# Mutating an antibody Fv against a Halomonas HicB family protein

The starting design is an antibody Fv modelled against the strands of a HicB family protein from Halomonas, with loops from both its heavy chain (HC) and light chain (LC) in contact.

Target: MDIDFGGTVEGSDKVLTRFQMNEDTEEGLFQCIEIDVWVPDIDSLSERQRHTKQEALEMLRRAVTTLEQDLGE

Starting Fv: VH: QVQLQQSGTELVMPGASVKMSCKASGYTFTKYDMHWVKQRPGQGLEWIGSIYPRYGFTSHNEKFKGKATLTVDESSSTAYMQLSSLTSEDSAVYFCSRNYKISRAMEYWGQGTSVTVSS VL: DIVLTQSPAILSVSPGERVSFSCRASQNIILFIHWYQQRTNESPRLIIKYSNSLLSGIPSRFSGSGSGTDFTLSINSVESEDIADYYCQQEFTRSLTFGGGTKLELK

Backbone model:
């Protein structure tokens, strides 16, 4: 998995970040998740990465809930 | 030291096809998209399409569907673009470029391949 | 496709002047815009990503701003080496597009 940091918006203390995870299926076909989230604009690289993983995880939890409801699971 | 080395100048006849190459070195070829960009003499940049080398997954500018075919050879770390049914409108410099990390900003660029379609 | 409109087509300035390049998107693209410099007979060079994130090795006189639809590249004191064409490019969609470019020239 990979994380990259983008830009900021005037009036915000957040920076846009991207989380990406790629995988191959058992058949060898490509699949990926790409999530853009806002994290605190702080100087610690390790803290920015930690916040990005947390925000991505929370968004993924919401996605799981949404999909389970839609599929009747 | 990422490097993108493109094939040499092409002088071709109208109606023909041309296939150019972009040899990559200094990075893991299959982990990054390769983009192709057109620039006619004295004009701006135009995105043609991109290819993800591991699977040959492509995206194209609609304008270039049917005109440009993008392929790769993983074993030689080389990307290819073939232009078909050439006209004078295809006379241009064609760049290959690799993205910045996981974004679609184009950080590394080849030197360009000049194509001239003769009258 | 997302259309990027760059204006003006040509900027003529004297060394030491501040200059600004405009790029307008046909829809909200948040911060998903990048800027390139291309000197005569050279390949393009990425200078700014995500509207305002300066790449390593780019002089601090370059800056970017904007979000949504209106974006600006600025050079706070133009030097002769800055004479080039400048392009914006969006990645809000996977169908990437460039602006038409702005030529920077010396008076």
């Amino acid at each position: 998995m990979d994380i990259d940091f983008g830009g900021t918006v005037e009036g915000s203390d957040k920076v846009l970040t991207r989380f990406q995870m790629n995988e191959d299926t058992e058949e060898g076909l490509f699949q990926c998740i790409e999530i853009d989230v806002w994290v605190p604009d702080i100087d610690s690289l390790s803290e920015r990465q930690r916040h990005t993983k947390q925000e991505a995880l929370e968004m993924l939890r919401r996605a799981v809930t949404t999909l389970e409801q839609d599929l009747g699971e | 030291q990422v490097q993108l080395q493109q094939s040499g100048t092409e002088l071709v006849m109208p109606g023909a096809s041309v296939k150019m190459s972009c040899k990559a070195s200094g990075y893991t070829f299959t982990k990054y998209d390769m983009h192709w960009v057109k620039q006619r003499p004295g004009q701006g940049l135009e995105w043609i399409g991109s290819i993800y080398p591991r699977y040959g997954f492509t995206s194209h500018n609609e304008k270039f569907k049917g005109k440009a075919t993008l392929t790769v050879d993983e074993s030689s770390s080389t990307a290819y673009m073939q232009l078909s049914s050439l006209t004078s409108e295809d006379s241009a410099v064609y760049f290959c470029s690799r993205n910045y990390k996981i974004s679609r900003a184009m950080e590394y660029w080849g030197q360009g391949t000049s194509v001239t379609v003769s009258s | 496709d997302i259309v990027l409109t760059q204006s003006p087509a040509i900027l003529s300035v004297s060394p030491g002047e501040r200059v600004s390049f405009s790029c307008r998107a046909s829809q909200n693209i948040i911060l998903f815009i990048h800027w390139y410099q291309q000197r005569t007979n050279e390949s393009p060079r990425l200078i700014i990503k995500y509207s305002n994130s300066l790449l390593s090795g780019i002089p601090s006189r370059f800056s970017g701003s904007g979000s949504g639809t209106d974006f600006t590249l600025s050079i706070n004191s133009v030097e002769s080496e800055d004479i080039a064409d400048y392009y914006c490019q969006q990645e809000f969609t996977r169908s990437l597009t460039f602006g038409g470019g702005t030529k920077l020239e010396l008076k």

Numbering is sequential along each chain, not by an antibody scheme. Binder residues carry HC or LC, and unprefixed residues are the target's. All structures and effects on binding here come from computation, not experiment.

In CDR-H3, HC I102 lies across D2, I3, D4, R18 and Q20, flanked by salt bridges from HC K101 to D4 and HC R104 to E34. CDR-H2 meets D24 and F30. LC L31 and LC F32 cover a patch around L16, CDR-L2 follows the stretch from G6 to T8, and LC E91 pairs with R18.

Each variant is compared with the parent sequence, meaning the best design up to that point.

## HC K to D at position 101

This variant ranks lower. HC K101 rests against D4 and forms a salt bridge with it. Aspartate would put like charges together, a likely reason for the drop, although the variant's pose is too uncertain to confirm it.

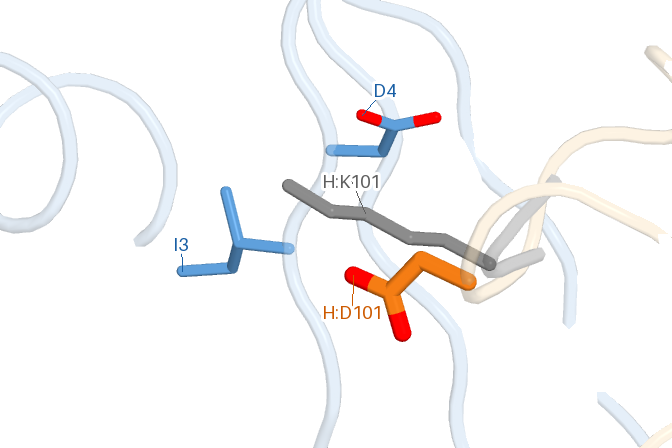
HC K to D at position 101 near target I3 and D4, with the old side chain gray, the new one orange and target residues blue. Each close-up shows one of several predicted models, with close polar atoms joined by dashes; the text counts only contacts that most of the models share.

## HC I to A at position 102, LC F to I at 32, LC N to Y at 52

Together these rank far lower. In the parent, HC I102 spans the strands, LC F32 touches L16 and D36, and LC N52 hydrogen-bonds to the T8 backbone. Two side chains shrink and a small polar one becomes bulky, but the variant cannot be placed reliably and no single mutation can be blamed.

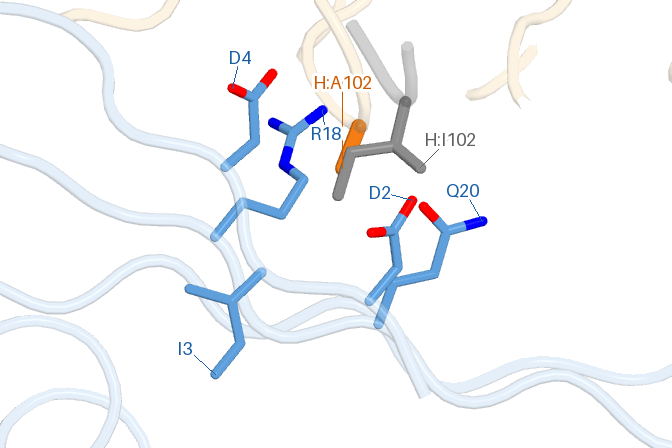
HC I to A at position 102, with target D2, I3, D4, R18 and Q20.

## HC S to V at position 103, LC N to G at 52

The pair is expected to reduce affinity. HC S103 only grazes D4 and R18, while LC N52 has its bond to T8. Neither new side chain can hydrogen-bond, which may matter, but the modelled placement is unreliable and the two effects are inseparable.

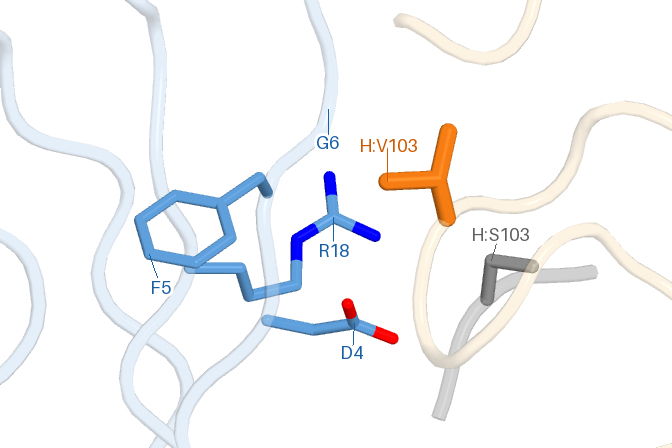
HC S to V at position 103, with target D4, F5, G6 and R18.

## HC Y to L at position 100

Leucine ranks lower and leaves the pose uncertain. HC Y100 makes only glancing contact with D4, so target contacts do not explain the loss. The ring might help hold CDR-H3 in shape.

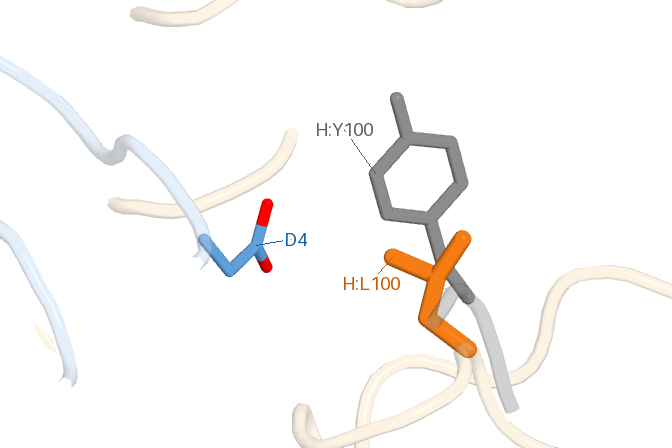
HC Y to L at position 100, beside target D4.

## HC Y to K at position 52

This mutation is expected to enhance affinity, and it enters the parent sequence. Both tyrosine and lysine lie against F30, so the contacts offer no clear explanation. Lysine's hydrocarbon stem can cover a ring, and its charge may suit this acidic target.

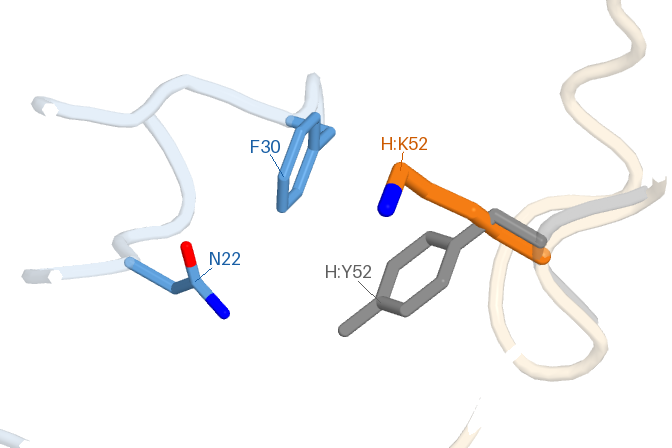
HC Y to K at position 52, with target N22 and F30.

## LC L to Y at position 31

The variant ranks far lower. LC L31 nestles among G7, T8, V9, L16 and W38. A long, rigid tyrosine probably overfills that largely nonpolar site, though no dependable pose emerges to show it.

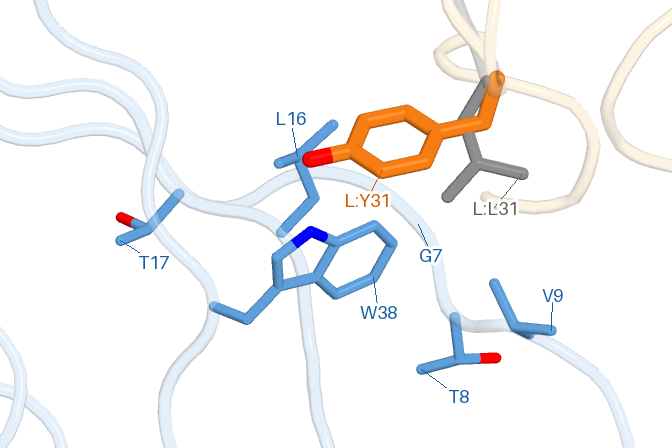
LC L to Y at position 31, laid onto the earlier design's pose, with target G7, T8, V9, L16, T17 and W38.

## LC F to W at position 32

Tryptophan is expected to reduce affinity. It keeps phenylalanine's contacts with L16 and D36 and reaches R18, while LC Y50 gains a hydrogen bond to D4 and contact with F5. However, the HC K101 salt bridge to D4 disappears, as does the bond from the HC I102 backbone to R18. The larger ring seems to buy local contact at the expense of CDR-H3.

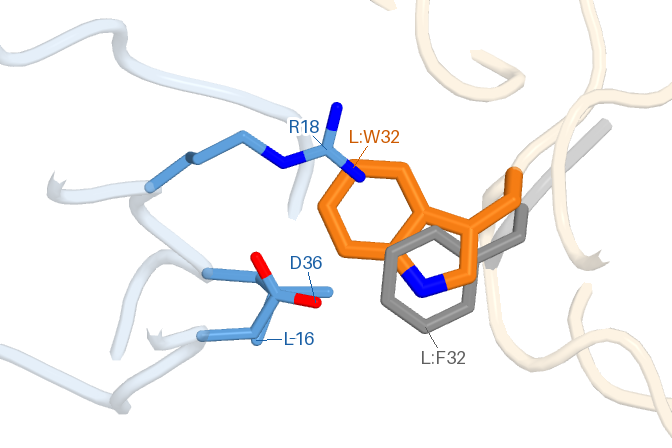
LC F to W at position 32, with target L16, R18 and D36.

## HC R to H at position 104

Histidine ranks lower. HC R104 bridges to E34 despite sitting near the like charge of R18, whereas the shorter, mostly neutral histidine holds no lasting contact with the target. The salt bridge apparently outweighs the repulsion.

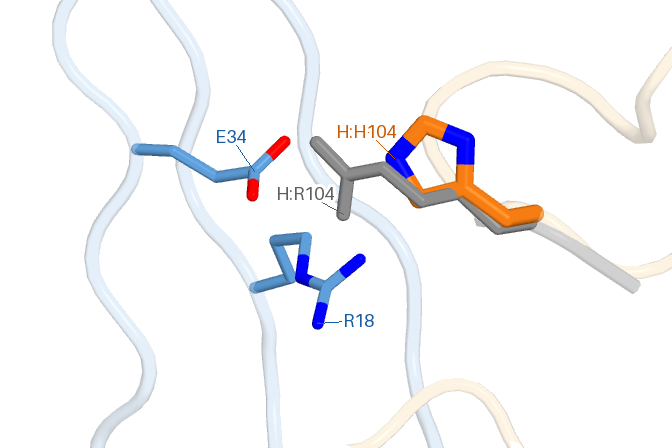
HC R to H at position 104, with target R18 and E34.

## HC S to H at position 103

This variant ranks higher and becomes the parent. Serine merely brushes R18. Histidine sits against both D4 and R18 and hydrogen-bonds to D4 and the F5 backbone. A polar ring plausibly fills unused space while satisfying the polar groups around it.

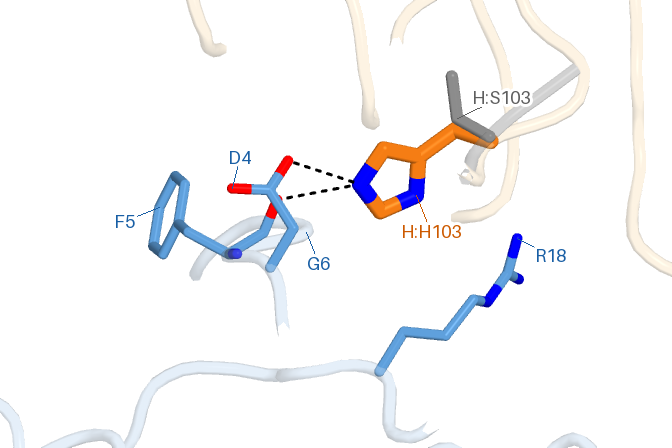
HC S to H at position 103, with target D4, F5, G6 and R18.

## HC R to H at position 54, H to A at 103, R to K at 104

A large reduction in affinity is expected. HC H54 scarcely reaches D24, where arginine makes a salt bridge, and HC A103 gives up histidine's hydrogen bonds and most of its packing. HC K104 retains the E34 bridge. Elsewhere, HC K101 loses its bridge to D4 and LC Y50 its bond to R18. These polar losses probably add up, but their shares are unknown.

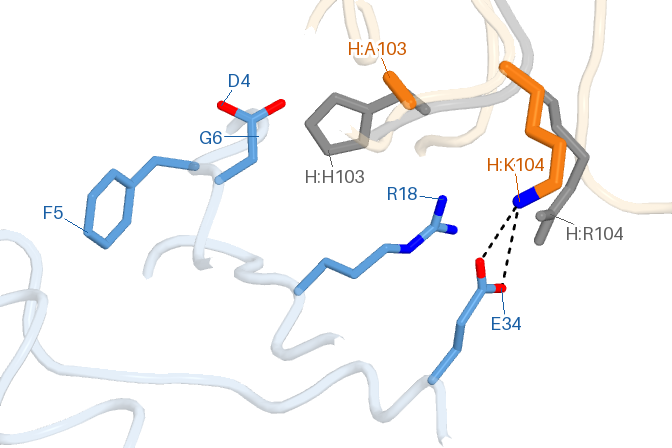
HC H to A at position 103 and R to K at 104, with target D4, F5, G6, R18 and E34.

## LC L to I at position 31, F to Y at 32

The combination ranks higher, and both mutations carry forward. In this comparison LC L31 touches T8, V9 and W38, while isoleucine touches G7, T8, L16 and W38. LC Y32 preserves the packing against L16 and D36 and adds a hydrogen bond to D36. LC I30 also meets W38, although HC H103 slips off R18. Giving the carboxylate a hydroxyl partner makes chemical sense, but either mutation could supply the gain.

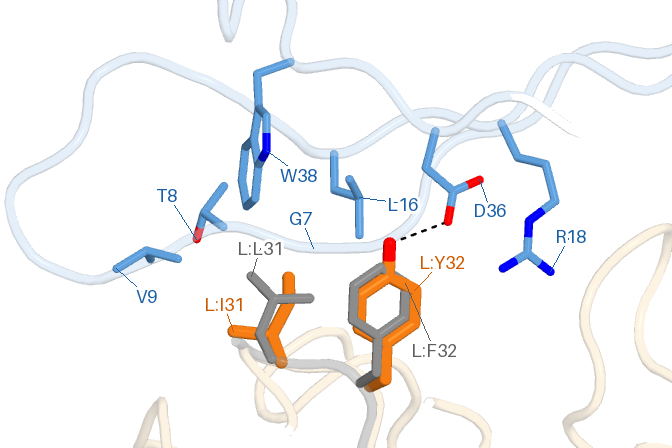
LC L to I at position 31 and F to Y at 32, with target G7, T8, V9, L16, R18, D36 and W38.

## HC F to H at position 57

The ranking is essentially unchanged, so the parent stays. Either ring rests against F30. HC H103 picks up a bond to the F5 backbone and LC Y50 a contact with G7, while HC R54 loses its D24 bridge, changes that may cancel out.

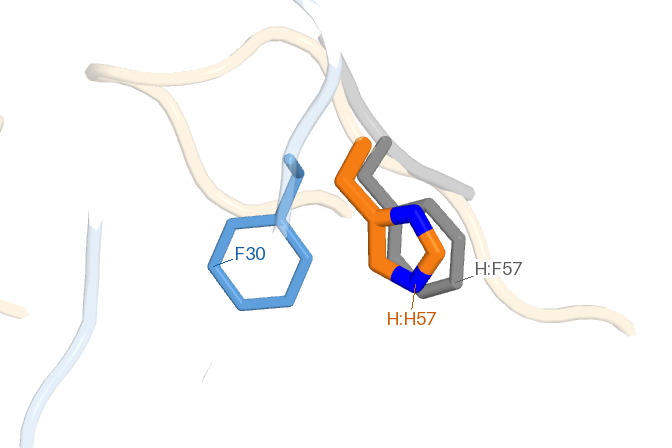
HC F to H at position 57, beside target F30.

## HC Y to S at position 55, HC F to H at 57, LC S to Q at 53

This set is expected to enhance affinity, and all three mutations join the parent. HC S55 largely gives up tyrosine's contact with D24 and F30, while HC H57 stays against F30. LC Q53 trades serine's bond to the G6 backbone for packing against F5 and G7 and a hydrogen bond to T8.

Nearby, LC K49 loses its bonds to the F5 and G6 backbone, HC H103 gains the F5 bond and R18 contact, and LC Y50 reaches G7. Glutamine's longer reach is a plausible contributor. Since HC H57 alone is neutral, the gain probably involves the other mutations, but neither is isolated.

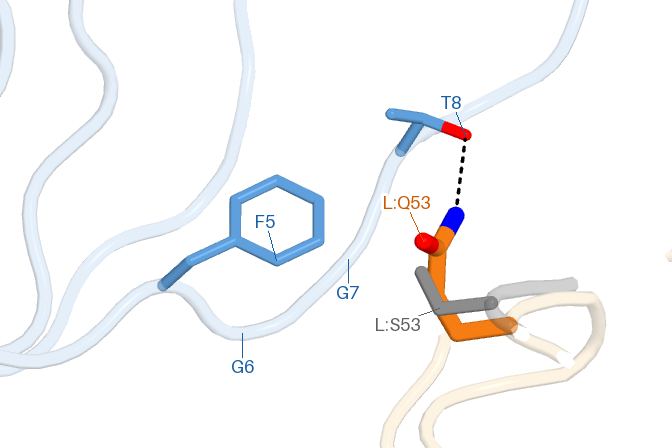
LC S to Q at position 53, with target F5, G6, G7 and T8.

## LC I to L at position 31, Y to H at 32

These rank far lower. Leucine keeps G7, T8 and V9 but loses isoleucine's contacts with L16 and W38. Histidine still hydrogen-bonds to D36 without tyrosine's packing. LC Y50 also leaves L16, and LC N52 and LC Q53 lose hydrogen bonds to T8. Leucine reaches L16 and W38 in the starting design, so the smaller ring or the pairing may be responsible. The D36 bond alone appears insufficient.

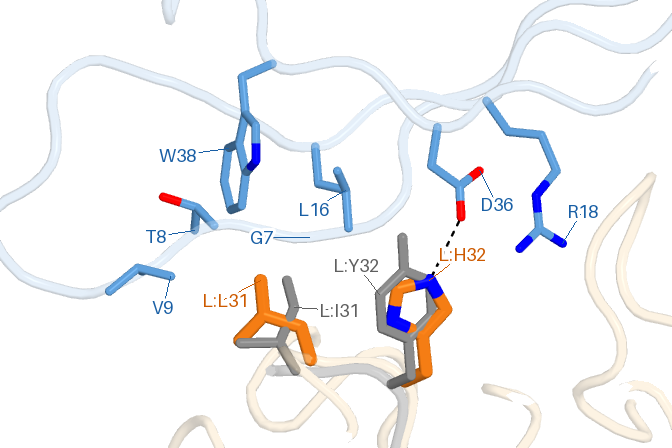
LC I to L at position 31 and Y to H at 32, with target G7, T8, V9, L16, R18, D36 and W38.

## HC K to G at position 101, HC R to Y at 104, LC R to K at 94

Affinity is expected to fall sharply. HC G101 forfeits the D4 salt bridge, and HC Y104 replaces the E34 bridge with a hydrogen bond. LC K94 pairs with E34 as arginine does, but sits close to the positive R18. HC H103 loses its D4 bond, while LC K49 regains one to the G6 backbone. Weaker charge pairing is the likely cause, though it cannot be assigned to one mutation.

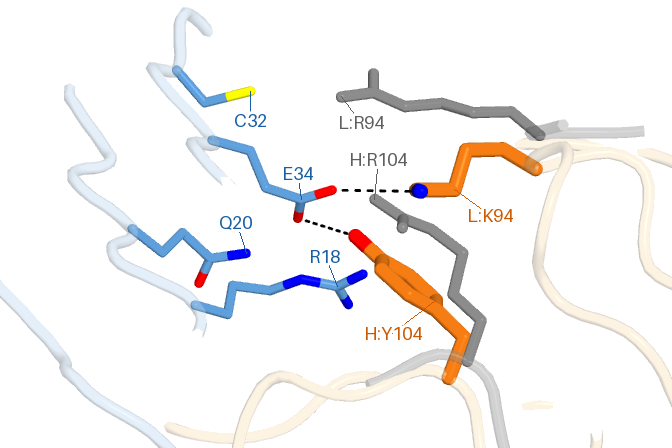
HC R to Y at position 104 and LC R to K at 94, with target R18, Q20, C32 and E34.

## What this target wants from a binder

The best design carries HC K52, S55, H57 and H103, plus LC I31, Y32 and Q53. It ranks far higher than the start, with a confidently predicted interface.

Final Fv: VH: QVQLQQSGTELVMPGASVKMSCKASGYTFTKYDMHWVKQRPGQGLEWIGSIKPRSGHTSHNEKFKGKATLTVDESSSTAYMQLSSLTSEDSAVYFCSRNYKIHRAMEYWGQGTSVTVSS VL: DIVLTQSPAILSVSPGERVSFSCRASQNIIIYIHWYQQRTNESPRLIIKYSNQLLSGIPSRFSGSGSGTDFTLSINSVESEDIADYYCQQEFTRSLTFGGGTKLELK

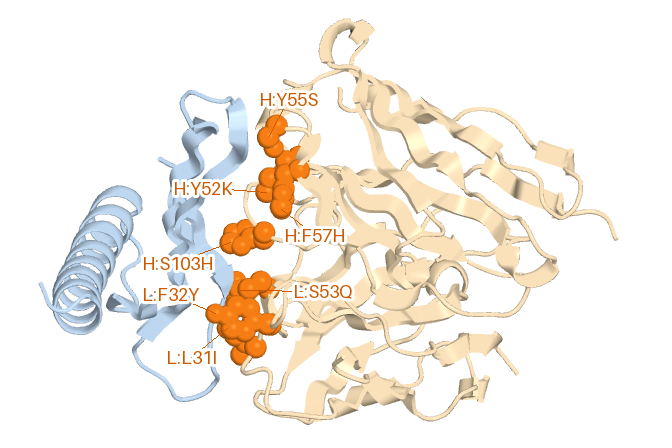
The final complex, with the target pale blue, the binder pale orange and side chains that differ from the start as orange spheres.

The predictions favor long, positive side chains facing the target's acids: HC K101 at D4, and HC R104 with LC R94 at E34. Between the HC charges, the best design keeps hydrophobic HC I102 across the strands and gains from a polar ring at HC 103. LC E91 and LC Y50 partner R18.

Around L16 and W38, they favor a branched aliphatic residue at LC 31 beside a tyrosine at LC 32 that both packs and bonds to D36. Amides at LC 52 and 53 engage T8, while HC K52 and HC H57 cover F30. Several of these preferences rest on combined mutations and are less certain.

The predictions argue against reversing or removing the CDR-H3 charges, putting tyrosine at LC 31 or tryptophan at LC 32, and swapping HC Y100 for leucine, however little that ring touches the target.